Student: The target is an acetyltransferase from Cyanobacteriota: MSISSGWKSPEISQAAFVAANAVIIGSVSIAARASIWYGSVVRGDIERIEIGECTNIQDGAILHSDPGMPTILEDHVTVGHRAVIHSAYVERGSLIGIGAIVLNGVRVGTGSIIGAGAVVTKNIPPGSLVVGLPGKVIRQLTSTEITELIEHAEKYYQLALFHATNG

The starting nanobody, numbered sequentially along its chain, is: QWQLVESGGGLVQAGGSLRLSCTASGFTISSFSNGWYRQTAGNEREWVAWIDRKGDATYADSVKGRFTISRDNAKNTVYLQMNSLKPEDTAVYYCAAQLLPGDYGGIDAYWGQGTPVTVSS

The predicted pose of the binder on its target:
Amino acid sequence: MSISSGWKSPEISQAAFVAANAVIIGSVSIAARASIWYGSVVRGDIERIEIGECTNIQDGAILHSDPGMPTILEDHVTVGHRAVIHSAYVERGSLIGIGAIVLNGVRVGTGSIIGAGAVVTKNIPPGSLVVGLPGKVIRQLTSTEITELIEHAEKYYQLALFHATNG
Amino acid sequence: QWQLVESGGGLVQAGGSLRLSCTASGFTISSFSNGWYRQTAGNEREWVAWIDRKGDATYADSVKGRFTISRDNAKNTVYLQMNSLKPEDTAVYYCAAQLLPGDYGGIDAYWGQGTPVTVSS
């Protein structure tokens, strides 16, 4: 990052919906069918943030990155209301629950659920249901539960299209 | 009142079989995902098997191929068939029911009182 350079322009043209009051700064790329919801903050001022296809960043969520530790969300990820993801890698189809926190260096394996309010400090294997502080895997998800996470992200994309025309 | 009641535990020799039952009262068990956990003294509860509302099952690695979870909606009951039992399977077995609502990622489970299983060598 160069302090003298000013902010990079975020690459947001492919997004399905970006709320007028969302704050998106700096090195941010947002892929097709993704949505950035009301009051969220995506601050790529120190290190990049990548948001994959059909991924939704819900109301009040906060994404930020420390130097050398980008925040990367793969496709069909759901980031619940007021969740915080900081310098973490969230694999395809995972759901970060309302108010959950995912901390530096964590990789959340594909098709996992981080339960509401959980604080994740360690890598999460694929297909896990995680709860608590500190976050602990309490079981594996079934194949149907994992499929429903993908469908949920797709439903959020449809909702985003509605908000893009009415909001 | 909402209850989950386990039964079918007991003493069995290694290599034997038991079938645990978990019957719900006060609510419809098929409206929830259901499963079994087990606990040995001084340790946290350990997940064993889970069956979701659509009937898909998943198992802990330590029991795959030996245990089978199933649900009978008419009897409001979840079963755990335990075959090829090992002394390591000795624990108190708890039935659980859990709702995973929409956007927030599921949080609480209803628990039974537990049924002890002892596998002797």

Tutor: All structures and outcomes here come from a model's predictions, and none from experiment.

Student: What happens in the first step, with D to N at position 52 and Y to S at position 104?

Tutor: The pair is predicted to weaken binding greatly. In the starting design, D52 in CDR2 hydrogen-bonds to target T142, and Y104 in CDR3 rests on target I98. The variant cannot be placed reliably, so its contacts are unknown. The start remains the parent, the design each step builds on.

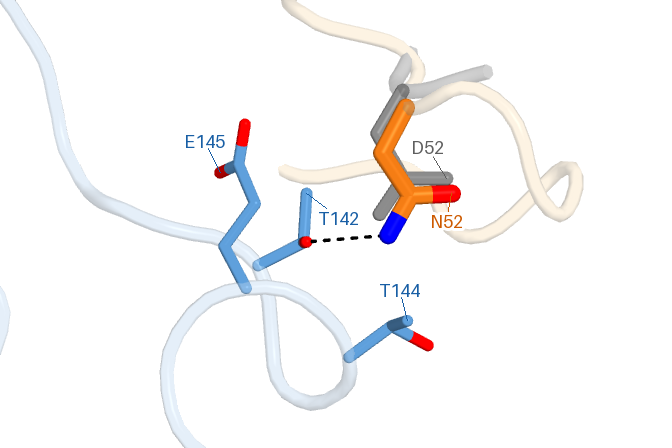
D to N at position 52 near target T142, T144 and E145, with the old side chain gray, the new one orange and target residues blue. In every panel, a dashed line is a polar contact in that particular model; the discussion ignores those that don't recur across predictions.

Student: And S to N at position 33 with D to N at position 103?

Tutor: This variant is predicted to bind far more weakly and is dropped. The parent's S33 grazes target E145, while its D103 lies against target H152 and Y156. With no trustworthy new pose, the cause stays open.

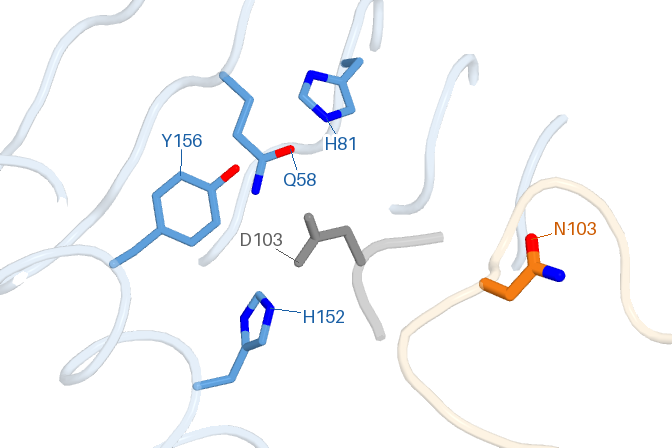
D to N at position 103, overlaid on the parent's pose, near target H152 and Y156.

Student: What about S to H at position 33 and T to Q at position 58?

Tutor: Predicted binding is much weaker, so the parent stays. Its T58 hydrogen-bonds to target Q140 and touches T142. The larger side chains may fit poorly, but the variant's placement is too uncertain to tell.

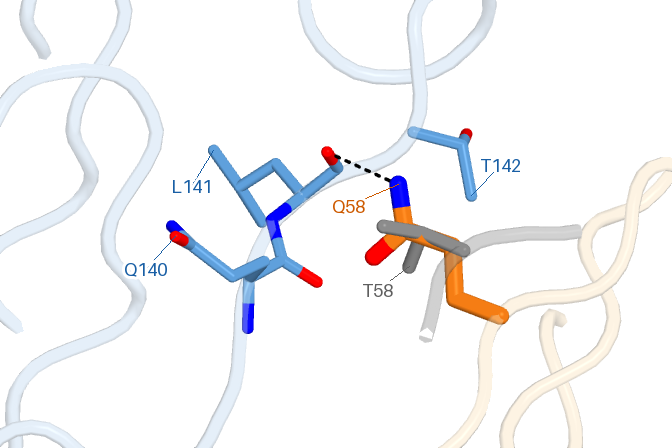
T to Q at position 58 beside target Q140, L141 and T142.

Student: What does G to S at position 106 do?

Tutor: It is predicted to strengthen binding, and this becomes the parent. Serine, like glycine, only brushes target A116, but binder Y104 shifts from target I98 toward L95 and H152. Serine's more restricted backbone may reshape CDR3.

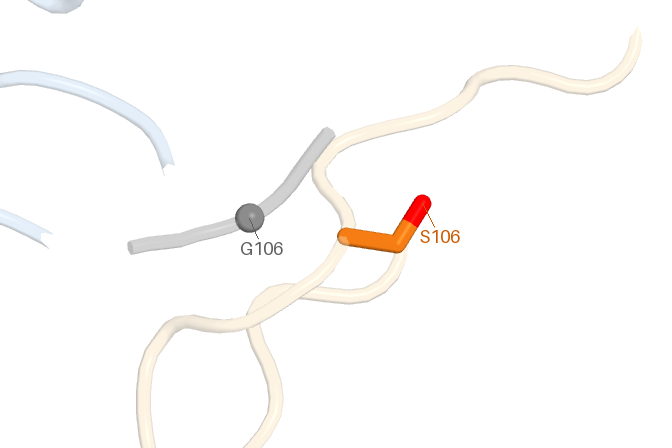
G to S at position 106, with the old binder overlaid on the new pose.

Student: And Y to G at position 59?

Tutor: Predicted binding is essentially unchanged, and the swap is not kept. Either residue hardly reaches target Q140. Binder T58 loses its hydrogen bond to that glutamine, so both the ring and the bond seem dispensable.

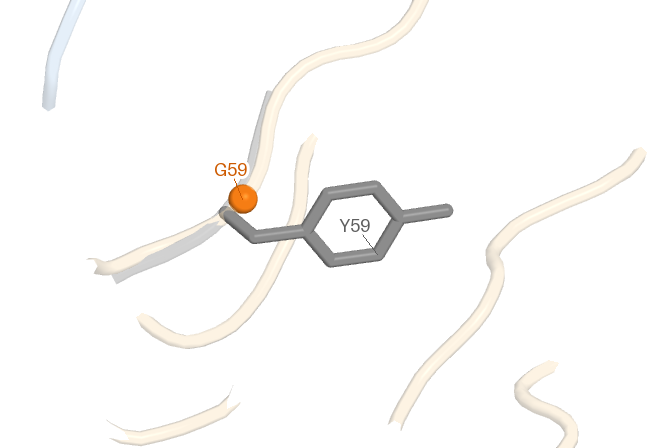
Y to G at position 59 of the binder.

Student: How about D to T at position 52 with L to N at position 100?

Tutor: Together they are predicted to weaken binding sharply, and both are discarded. The parent's D52 bonds to target T142, and its L100 meets target L129. Polar asparagine may suit that leucine poorly, though no dependable pose emerges to show it.

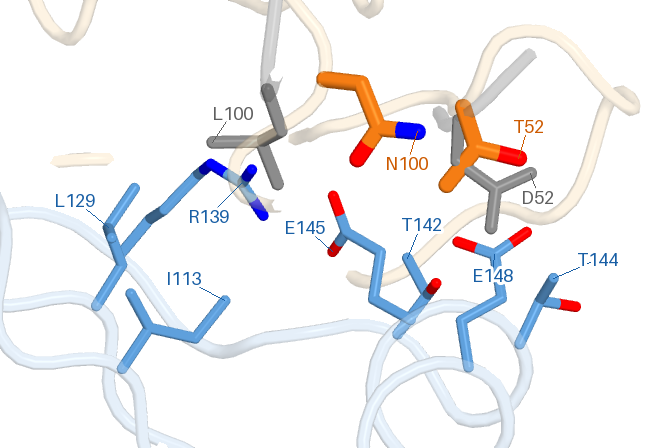
D to T at position 52 and L to N at position 100, with target L129, T142 and E145.

Student: What follows from G to L at position 102 and Y to Q at position 104?

Tutor: The design is predicted to bind far more tightly and becomes the parent. Binder G102 scarcely reaches target H152, whereas leucine nestles against target L95 and helix residues E148, L149 and H152. Binder Y104 previously covers much of that patch. Its replacement, Q104, lies on target I98, and their backbones hydrogen-bond. Leucine plausibly takes over the greasy patch while the loop gains an anchor, but neither swap is tested alone.

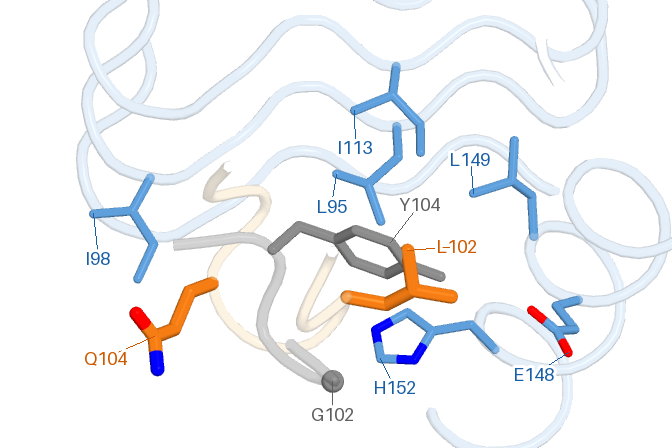
G to L at position 102 and Y to Q at position 104, with target L95, I98, L149 and H152.

Student: And I to F at position 29 plus A to T at position 57?

Tutor: Tighter binding is predicted, so both carry forward. Binder position 29 has no lasting target contact before or after, and 57 only skims target T142 either way. Binder D52 stops pressing on target E145, which might ease repulsion, but the contacts offer no clear explanation.

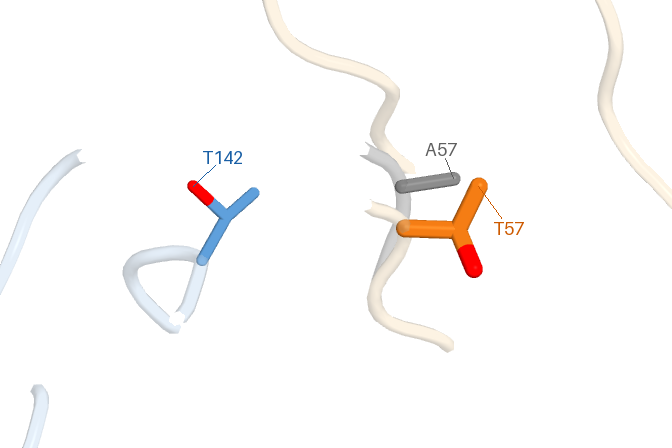
A to T at position 57 beside target T142.

Student: What about W to F at position 50 and R to P at position 53?

Tutor: Predicted binding holds about level, and the parent stays. The smaller ring still leans on target R139. Proline gives up the salt bridge to target E148, perhaps offset by new contacts from binder S33 and L100 to target E145.

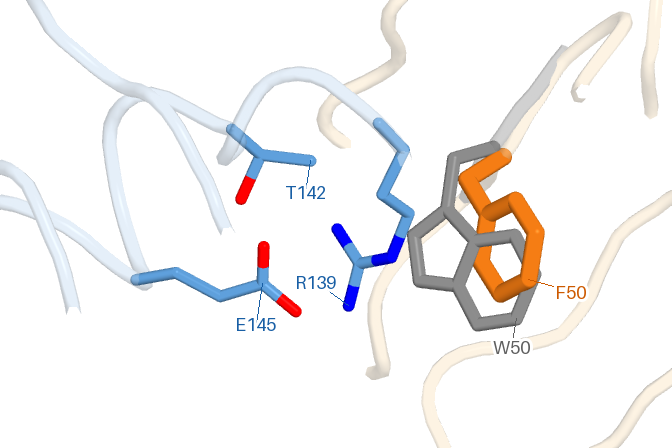
W to F at position 50 near target R139, T142 and E145.

Student: How do D to R at position 56 and D to E at position 103 fare?

Tutor: They are predicted to weaken binding and are left behind. Binder D56 hydrogen-bonds to the backbone and side chain of target T144, near the start of a helix, where aspartate is often favorable. Arginine loses those bonds. Binder position 103 stays marginal, making 56 the likelier cause.

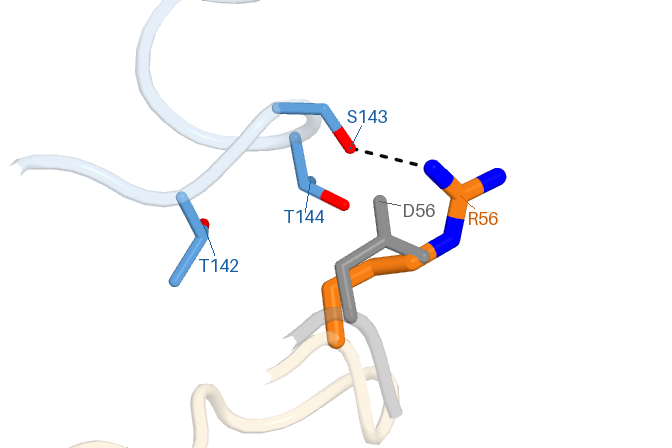
D to R at position 56 beside target T142, S143 and T144.

Student: And T to N at position 58 with G to T at position 105?

Tutor: This design is predicted to bind more weakly, so neither is kept. Binder N58 trades packing against target Q140 and T142 for a bond to the L141 backbone. Binder T105 retains glycine's backbone bond to target A116 and adds contacts with L95, G97 and I98, but binder Q104 loses its hold on that isoleucine. Threonine may displace its neighbor.

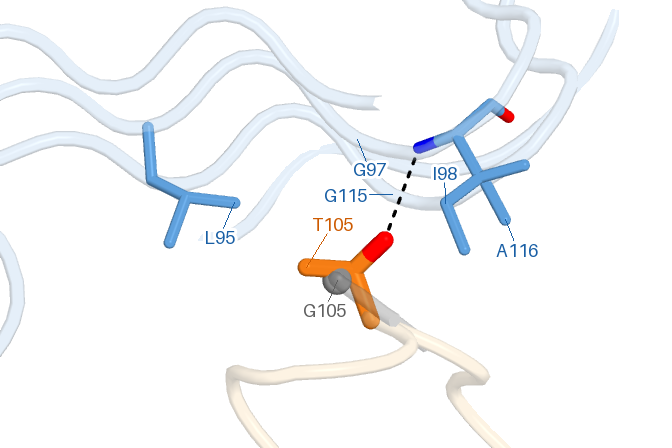
G to T at position 105 among target L95, G97, I98 and A116.

Student: What about Q to D at position 98 and L to Y at position 102?

Tutor: Weaker binding is predicted, and the parent stands. Binder D98 turns a hydrogen bond with target R139 into a salt bridge, but sits near the target's negative E145, as binder D52 now does. Binder Y102 bonds to target E148 and exchanges L95 for I113. Repulsion or the bulkier ring could outweigh the gains.

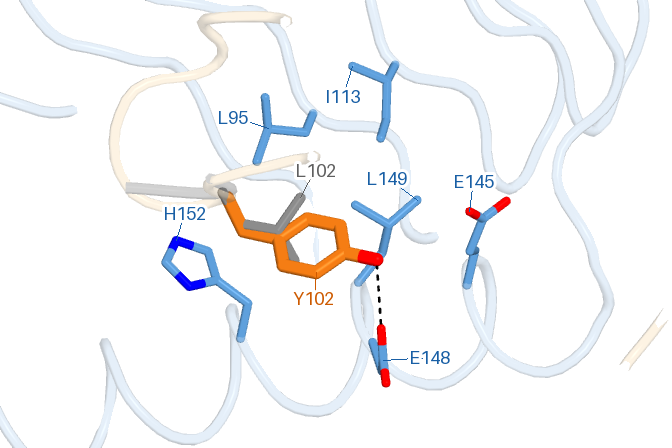
L to Y at position 102 among target L95, I113, E148, L149 and H152.

Student: And T to R at position 58 with L to H at position 100?

Tutor: These swaps are predicted to weaken binding and are set aside. Binder R58 keeps threonine's packing and adds bonds to target Q140 and L141. Binder H100 bonds to target E148 but leaves L129, and binder Q104 loses its backbone bond to target I98. The new polar contacts apparently fail to cover those losses.

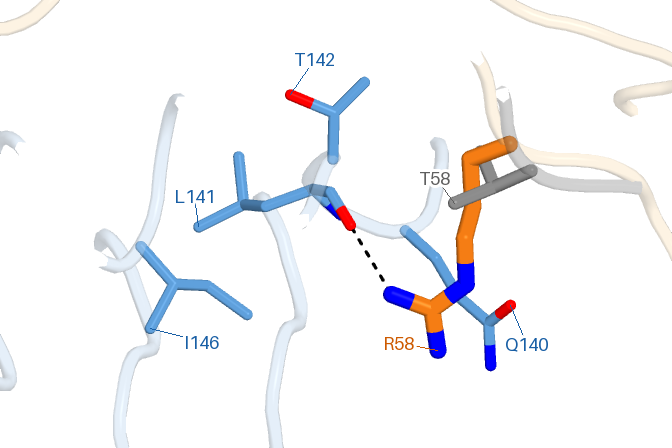
T to R at position 58 near target Q140, L141 and T142.

Student: What happens with D to N at position 56 and I to V at position 107?

Tutor: There is little predicted change, so the parent remains. Binder N56 still bonds to target T144, though no longer to its backbone, and binder D52 gains a bond to that threonine. Valine, like isoleucine, sits on target L129 and V131. Both swaps seem to preserve enough of the chemistry.

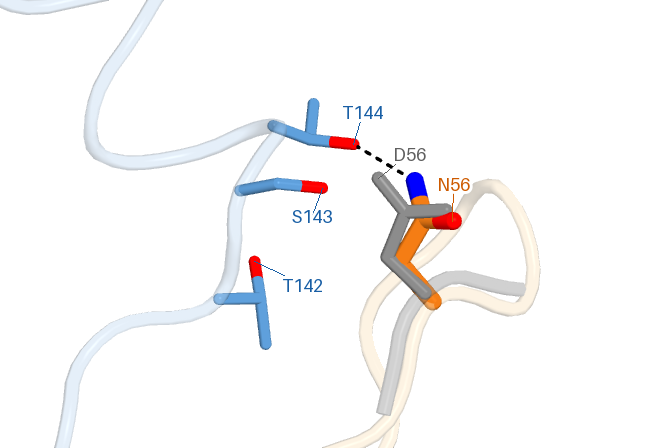
D to N at position 56 beside target T142, S143 and T144.

Student: And W to L at position 50 with L to Y at position 102?

Tutor: The variant is predicted to bind much more weakly and is dropped. Binder L50 still touches target R139, and binder Y102 again leaves target L95. Binder Y37 loses its bond to the target's I138 backbone, and binder T58 slips off target Q140. An aromatic ring at 50 may help seat this face, though that swap is not isolated.

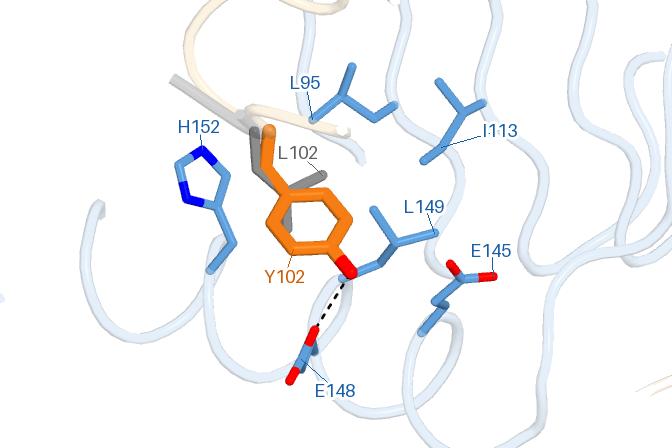
L to Y at position 102 with target L95, I113, E148 and H152.

Student: Which design comes out best overall?

Tutor: The one carrying F29, T57, L102, Q104 and S106, predicted to bind far more tightly than the start, with a confidently modelled interface: QWQLVESGGGLVQAGGSLRLSCTASGFTFSSFSNGWYRQTAGNEREWVAWIDRKGDTTYADSVKGRFTISRDNAKNTVYLQMNSLKPEDTAVYYCAAQLLPLDQGSIDAYWGQGTPVTVSS

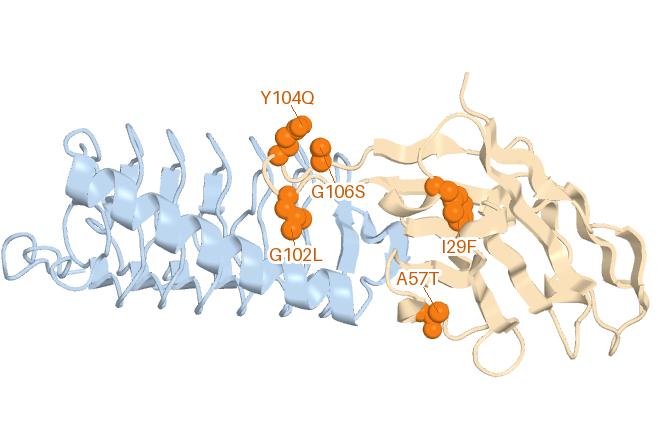
The final complex, with the target pale blue, the binder pale orange and side chains that differ from the start as orange spheres.

Student: So what does this target want from a binder?

Tutor: The predictions favor aliphatic side chains in CDR3: L102 against target L95, L149 and H152, L100 on target L129, and isoleucine or valine at 107 over target L129 and V131. Binder Q104 and G105 make backbone bonds to target I98 and A116, with serine preferred to glycine at 106.

In CDR2, they favor an aromatic at 50 against target R139, and short polar residues at 52, 56 and 58 along target Q140 to T144. Binder Y37, E44, W47 and Q98 hold the target strand between K136 and Q140.

Since most swaps come in pairs, the cautions are tentative: avoid polar residues at binder position 100, tyrosine at 102, added bulk at 105, arginine at 56, and more negative charge near target E145.